Our target is an S-protein homolog from Rosoideae, a subfamily of the rose family. The site lies mostly on beta strands, where aromatic side chains sit alongside positively charged ones, and our binder is a nanobody of 124 residues.

Here is the target: MNTLATFSLFLLLTLYLVGSSTADYKANIFNNLPGNANLTVHCKSAGSDLGTQTITYLHDFTWTINNILKCDMSWGNVKGNFDIFDPKRDASRCAYGNTCFWRVKEDGLYLFIQEHKRLELQFKWPGKIFA

And here is the starting nanobody: QVQLVESGGGLVQAGGSLRLSCAASGFTFNTLAMAWFRRAPGKEREFVAAILLVIDSRYYTDSVKGRFTISRDHAKNTVSLQMNSLRPEDTAVYYCARTHDFDDLTPESEYHYWGQGTRVTVSA

The two are predicted to dock like this:
């Protein structure tokens, strides 16, 4: 009897802890590119292909995910691949609503750092040349 | 034509409450943030509160934390400021502001569209 009660309590505790660690996150991408440019975004999470989105000027898209989110992005002749969400990197800095807010600009990708109340550059576009 | 219209201002005694509303119309693009600023007599306009609309994140100047609540009513395309425990130093004209491009939430220069303001007077 005591062994079954102890085992049941342990099982309930482990289920509770597992449930608490599997919270969903949101990654929002907002297109603030110049010249009314469209942003093409193709994302994968844990090897699953999430498809391609075209985000028009001053519009956004949100992925709900629970793992690393890797995205190929392009506009005009500019391309890049970025880790848009990484639970270890981002859980503490995107804490409000489990949501990371990205703004995509001509010089790179900015993340809103919630405790600083500002957008901060995280990635530059690889190989982009400014004239 | 784009427009922001504030309402809900008035005269209230210290310790009272008011709810301000900001109705936005004519915008055809997503907004990143909306904010409330205020200007007390003889002073510069100062940040009060902001909401990042796409992620529903809310920010307040220190003097109003715990007393004011910014919120969004999705059904009415409005942003509101619930002001509780009002003090005479909260007396100001309150302005609604909107931006689609910012680096920092708090400077007024980050906001592109402004309402005409609504007056709040808090008597002792």
């Amino acid at each position: 009897m005591n062994t079954l009660a102890t085992f049941s309590l342990f099982l309930l505790l482990t289920l509770y802890l597992v449930g608490s660690s599997t919270a969903d996150y949101k990654a929002n991408i907002f297109n603030n590119l110049p010249g009314n440019a469209n942003l093409t975004v193709h994302c994968k999470s844990a090897g699953s292909d999430l498809g391609t989105q075209t985000i028009t000027y001053l519009h956004d898209f949100t992925w709900t995910i629970n793992n690393i989110l890797k995205c190929d992005m392009s506009w005009g002749n500019v391309k890049g691949n970025f880790d848009i969400f990484d639970p270890k990197r981002d859980a503490s800095r995107c804490a409000y609503g489990n949501t990371c807010f990205w703004r995509v600009k001509e010089d790179g990708l900015y993340l809103f750092i919630q405790e600083h109340k500002r957008l901060e550059l995280q990635f530059k576009w690889p190989g982009k040349i400014f004239a | 034509q784009v427009q922001l219209v504030e309402s809900g201002g008035g005269l209230v005694q210290a310790g009272g409450s008011l709810r301000l509303s900001c109705a936005a119309s004519g915008f055809t693009f997503n907004t990143l943030a909306m904010a409330w600023f205020r200007r007390a007599p003889g002073k510069e306009r100062e940040f009060v509160a902001a909401i990042l609309l796409v992620i529903d994140s809310r920010y307040y100047t220190d003097s109003v934390k715990g007393r004011f609540t910014i919120s969004r009513d999705h059904a009415k395309n409005t942003v509101s400021l619930q002001m509780n425990s009002l003090r005479p130093e909260d007396t100001a004209v309150y302005y609604c502001a909107r931006t689609h491009d910012f680096d920092d939430l708090t400077p007024e220069s980050e906001y592109h569209y402004w309402g005409q303001g609504t007056r709040v007077t808090v008597s002792a």

Every structure and change in binding we discuss is computed by a model rather than measured. Residues are numbered sequentially along each chain, not by an antibody scheme.

At the start, the binder's CDR1 loop rests against target Phe30, Leu58 and Phe101, while CDR2 covers target Phe101 and Phe112. CDR3 forms salt bridges with target Arg103 and Lys105, and backbone hydrogen bonds with target Lys117 and Leu119. Each candidate carries substitutions in the binder, made on the best design so far, which we call the baseline.

## Candidate 1

After Leu32Ile + Tyr59Lys + Asp101Glu, the binder is predicted to hold the target more loosely than the baseline does. Originally, Leu32 touches target Phe30, Phe101 and Arg103, Tyr59 lies against target Phe112 and Lys117, and Asp101 pairs with target Arg103. The new lysine may repel Lys117, but we have no reliable structure and cannot separate the substitutions.

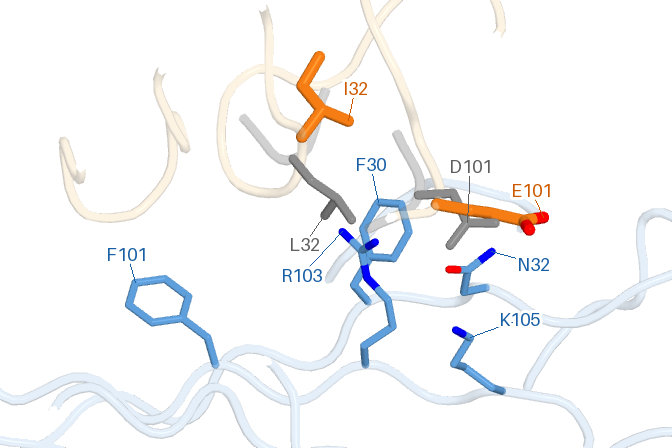
Leu32Ile + Asp101Glu near target Phe30, Phe101 and Arg103, with old side chains gray, new ones orange and target residues blue. Throughout, dashed lines are the polar contacts of just the one model drawn; the discussion ignores those that don't recur across predictions.

## Candidate 2

Val54Phe is a predicted loss for binding. In CDR2, the valine fits against target Asn28 and Phe101, whereas phenylalanine keeps only Phe101. CDR3 picks up some contact, but binder Asn30 loses its hydrogen bond to target Asp60. The ring is perhaps too bulky here.

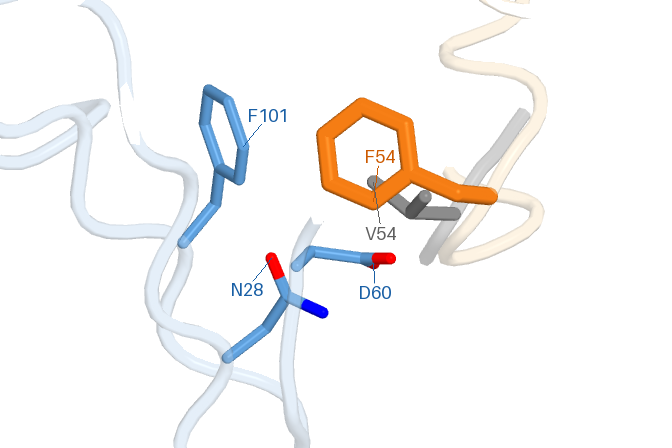
Val54Phe beside target Asn28, Asp60 and Phe101.

## Candidate 3

Versus the baseline, Phe102Asp is expected to bind worse. This CDR3 phenylalanine sits against target Phe112 and Leu119. The model cannot place the variant with confidence, but a small, charged side chain probably makes a poor partner for that hydrophobic patch.

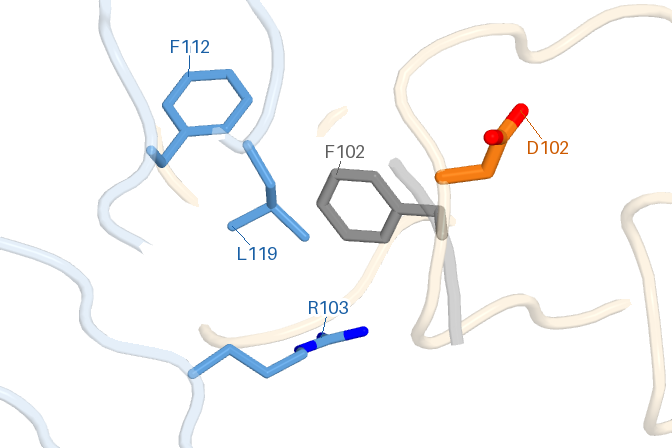
Phe102Asp with target Arg103, Phe112 and Leu119.

## Candidate 4

The predicted affinity with Thr28Asn + Leu52Gly + Asp104Leu trails the baseline's by a long way. Binder Thr28 only grazes target His59, as Asp104 does target Lys117 and Arg118, while Leu52 rests on target Phe112. Glycine would give up that hydrophobic contact, although without a dependable pose any of these substitutions could be responsible.

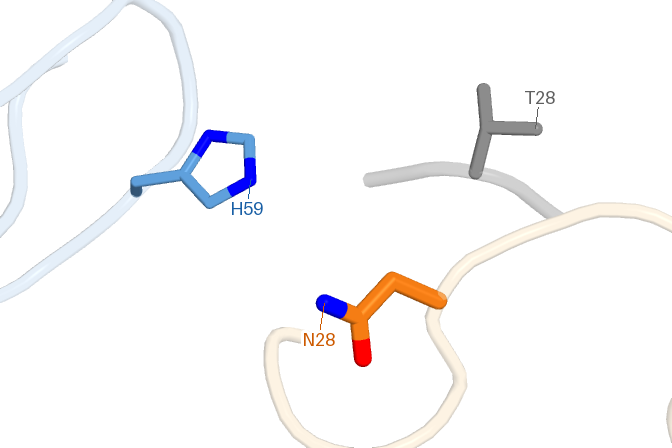
Thr28Asn near target His59, with the variant laid onto the baseline's pose.

## Candidate 5

Per the model, Leu32Met + Ile55Tyr + His100Trp moves binding downward from the baseline. Each CDR is altered at a contact: Leu32 by target Phe30 and Phe101, Ile55 on target Thr99, and His100 on target Leu58, with a backbone hydrogen bond to target Arg103. Longer or larger side chains may crowd the interface, but the new arrangement is uncertain.

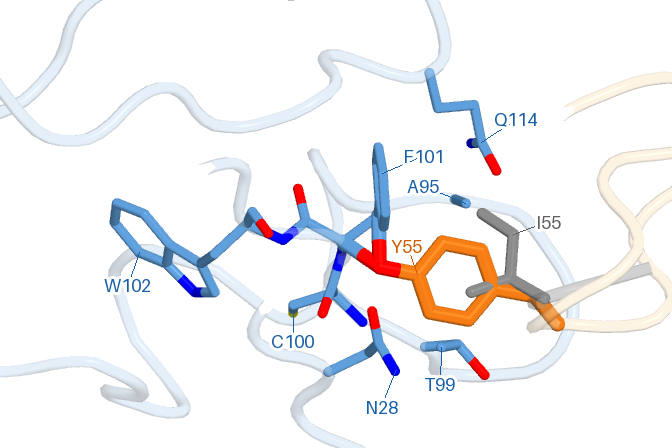
Ile55Tyr among target residues including Asn28, Thr99 and Phe101.

## Candidate 6

After Leu32Phe + Ile55Glu + Asp103Glu, the modelled grip is looser than the baseline's. Besides changing two hydrophobic contacts, this lengthens binder Asp103, which forms a salt bridge with target Lys105 and a backbone hydrogen bond with target Leu119. Glutamate keeps the charge but alters its reach. No trustworthy pose tells us which change matters.

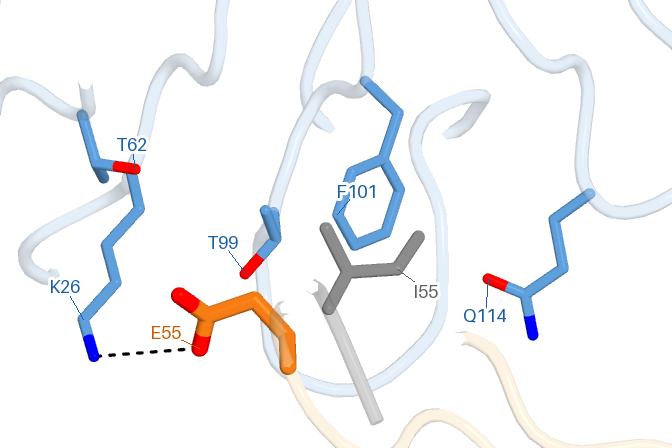
Ile55Glu near target Lys26, Thr99 and Phe101.

## Candidate 7

Leu32Gln + Leu105Trp is a large computed loss for binding. Binder Leu105 leans on target Phe112 while its backbone bonds to that of target Lys117. Tryptophan might strain this pairing, and glutamine puts a polar group by target Phe30. Both ideas are inferences, since the variant finds no convincing position.

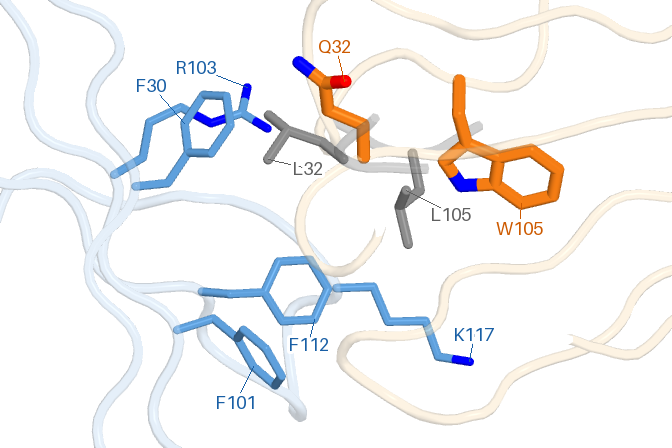
Leu32Gln + Leu105Trp with target Phe30, Phe101, Phe112 and Lys117.

## Candidate 8

Versus the baseline, Tyr59Gln is predicted to bind about equally well. Glutamine gives up the tyrosine's contacts with target Phe112 and Lys117, and the binder shifts. Some packing is lost, but binder Val54 now reaches Phe112, while binder Ile55 and Ser57 hydrogen-bond to target Tyr96 and Lys117, respectively. These gains apparently compensate, and we keep the existing baseline.

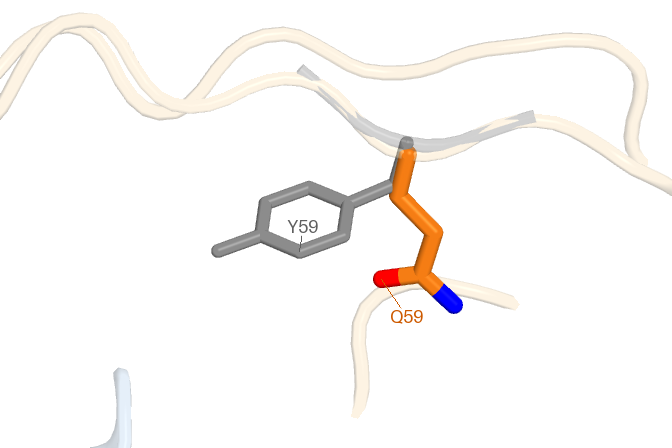
Tyr59Gln, with the old binder laid onto the new pose.

## Candidate 9

The computed affinity with Phe29Tyr + Leu32Gln + Asp101Tyr falls far short of the baseline's. In CDR1, the residues touching target Leu58 and Phe30 both become more polar. In CDR3, tyrosine cannot replace the salt bridge to target Arg103. That lost charge is a plausible contributor, though we lack a reliable complex to inspect.

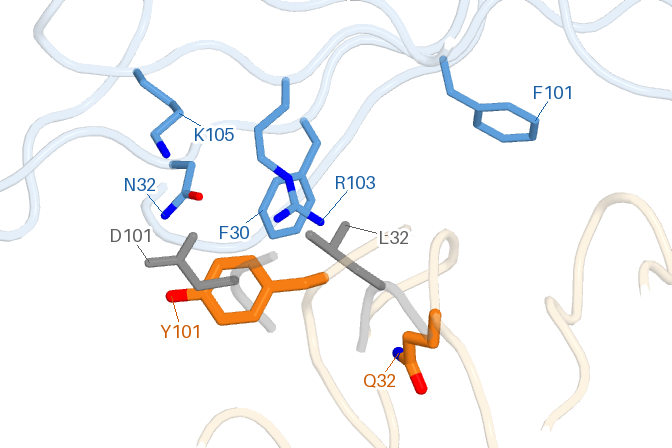
Leu32Gln + Asp101Tyr beside target Phe30, Phe101 and Arg103.

## Candidate 10

With Leu32Tyr + Asp101Glu, modelled binding stays about level with the baseline. Tyr32 makes no lasting contact, and Glu101 trades the salt bridge with target Arg103 for a hydrogen bond to target Asn32. Other hydrogen bonds go, but new packing, including binder Thr31 on target Phe30, may make up for them. So neither original residue is indispensable. The baseline stands.

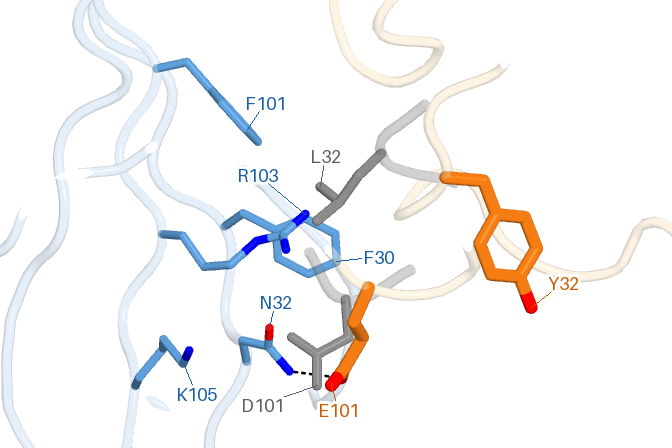
Leu32Tyr + Asp101Glu with target Phe30, Asn32 and Arg103.

## Candidate 11

After Thr28Asp + Asp101Lys + Leu105Tyr, the binder is expected to hold on far more loosely than the baseline does. Lysine puts a positive charge where aspartate paired with target Arg103, and tyrosine adds bulk by target Phe112. Binder Thr28 is only peripheral. Repulsion and crowding are both possible, but the pose is unresolved.

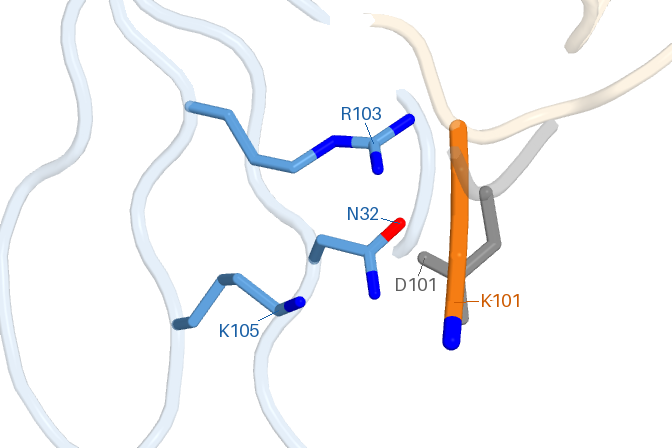
Asp101Lys near target Asn32, Arg103 and Lys105, with the variant laid onto the baseline's pose.

## Candidate 12

Asp104Gly is a loss for predicted binding. The aspartate only brushes target Lys117 and Arg118, and the variant has no dependable pose, so contacts explain little. Perhaps the negative charge helps at a distance, or glycine makes CDR3 too flexible.

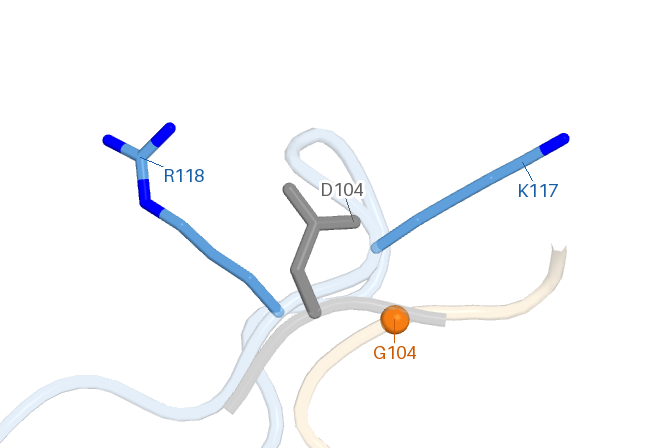
Asp104Gly beside target Lys117 and Arg118.

## Candidate 13

Versus the baseline, Phe29Leu + Arg58Asp is predicted to bind better. Binder position 29 lets go of target Leu58. In CDR2, where arginine had no stable partner, Asp58 hydrogen-bonds to target Tyr96, with a backbone bond as well. Binder Leu32 also withdraws from target Phe101. The new bonds may drive the gain, but neither substitution is tested alone. Both go into the new baseline.

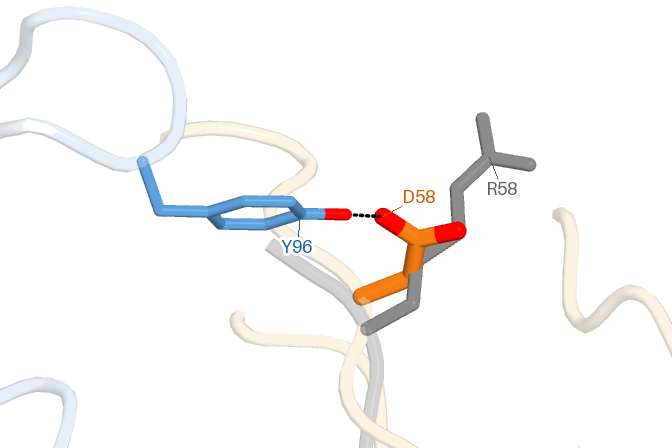
Arg58Asp beside target Tyr96.

## Candidate 14

The modelled affinity conferred by Leu32Asp exceeds the baseline's. By now, the leucine touches only target Phe30. Aspartate makes no steady contact itself, but neighbouring binder Thr31 takes over that ring. The benefit may be indirect, or reflect attraction to nearby target Arg103. We carry Asp32 forward.

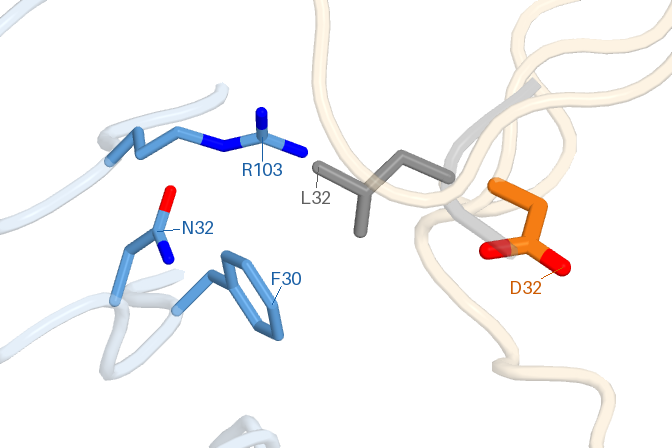
Leu32Asp with target Phe30, Asn32 and Arg103.

## Candidate 15

Per the model, Thr31Asp + Tyr59Asn + Leu105Trp sends binding sharply downward from the baseline. Binder Thr31 nestles against target Phe30, Asp60 and Phe101, so an aspartate there would face aromatic rings and a like charge. Binder Tyr59 and Leu105 both contact target Phe112 and Lys117. With no credible pose, we cannot divide the blame.

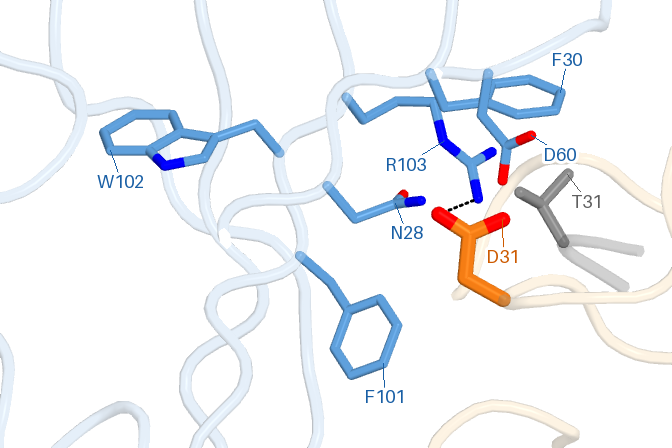
Thr31Asp among target residues including Phe30, Asp60 and Phe101.

## Candidate 16

After Tyr59Arg, the predicted hold is far looser than the baseline's. Contacts with target Phe112, Gln114 and Lys117 disappear and the binder shifts, losing a hydrogen bond to target Tyr96 and the salt bridge to target Arg103. Since neutral glutamine was tolerated on an earlier baseline, positive charge near Lys117 is a likely problem.

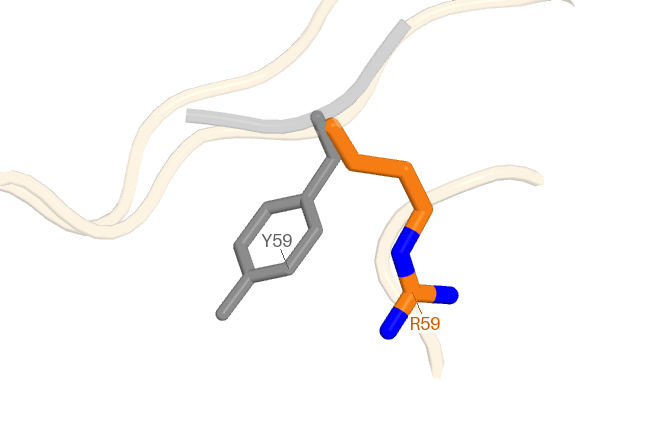
Tyr59Arg, with the old binder laid onto the new pose.

## Candidate 17

Phe27Met + Ile55Asn + Tyr59Glu is a predicted gain for binding. Binder position 27 has no steady contact before or after. Asn55 stays on target Thr99, adds a hydrogen bond to its backbone and reaches target Tyr96. Glu59 retains only target Lys117, whose charge it complements. These changes may outweigh losses in CDR3, including the salt bridge to target Lys105. We keep all three, without crediting any one.

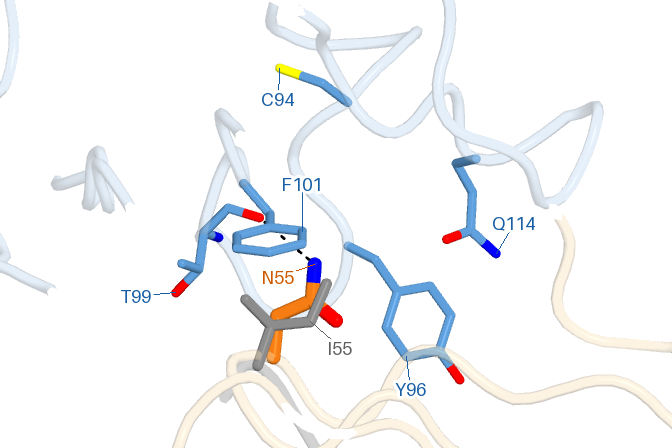
Ile55Asn near target Tyr96, Thr99 and Phe101.

## What this target wants

That last candidate is the best overall, and is predicted to bind far better than the start. It carries Phe27Met + Phe29Leu + Leu32Asp + Ile55Asn + Arg58Asp + Tyr59Glu.

Here is its sequence: QVQLVESGGGLVQAGGSLRLSCAASGMTLNTDAMAWFRRAPGKEREFVAAILLVNDSDEYTDSVKGRFTISRDHAKNTVSLQMNSLRPEDTAVYYCARTHDFDDLTPESEYHYWGQGTRVTVSA

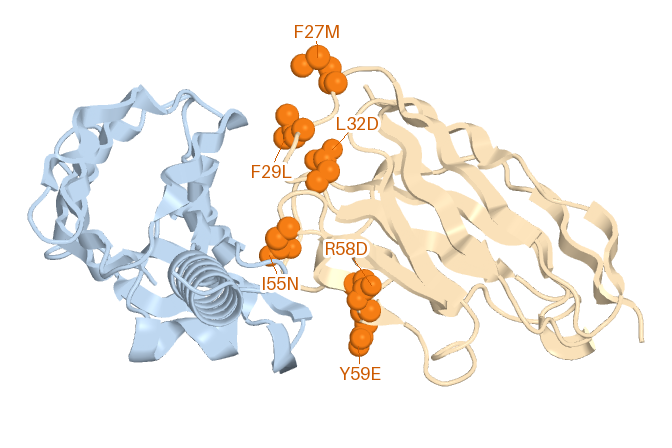
The final complex, with the target pale blue, the binder pale orange and side chains that differ from the start as orange spheres.

The predictions favor covering the target's Phe30, Phe101 and Phe112 with modest, uncharged side chains: binder Leu29, Thr31, Leu52, Val54 and Leu105. Binder Phe102 supplies a ring against target Arg103 and Leu119, while CDR3 also makes backbone hydrogen bonds to both.

Around that core, they favor polar and acidic residues: binder Asn55 and Asp58 for hydrogen bonds to target Thr99 and Tyr96, Glu59 by target Lys117, and Asp101 opposite target Arg103. Aspartate also suits binder positions 32 and 104.

They argue against a large ring at binder position 54, aspartate at 102, glycine at 104 and especially positive charge at 59. Glycine at 52, aspartate at 31, lysine at 101 and large aromatics at 105 also look unfavorable, although that evidence comes only from combined substitutions.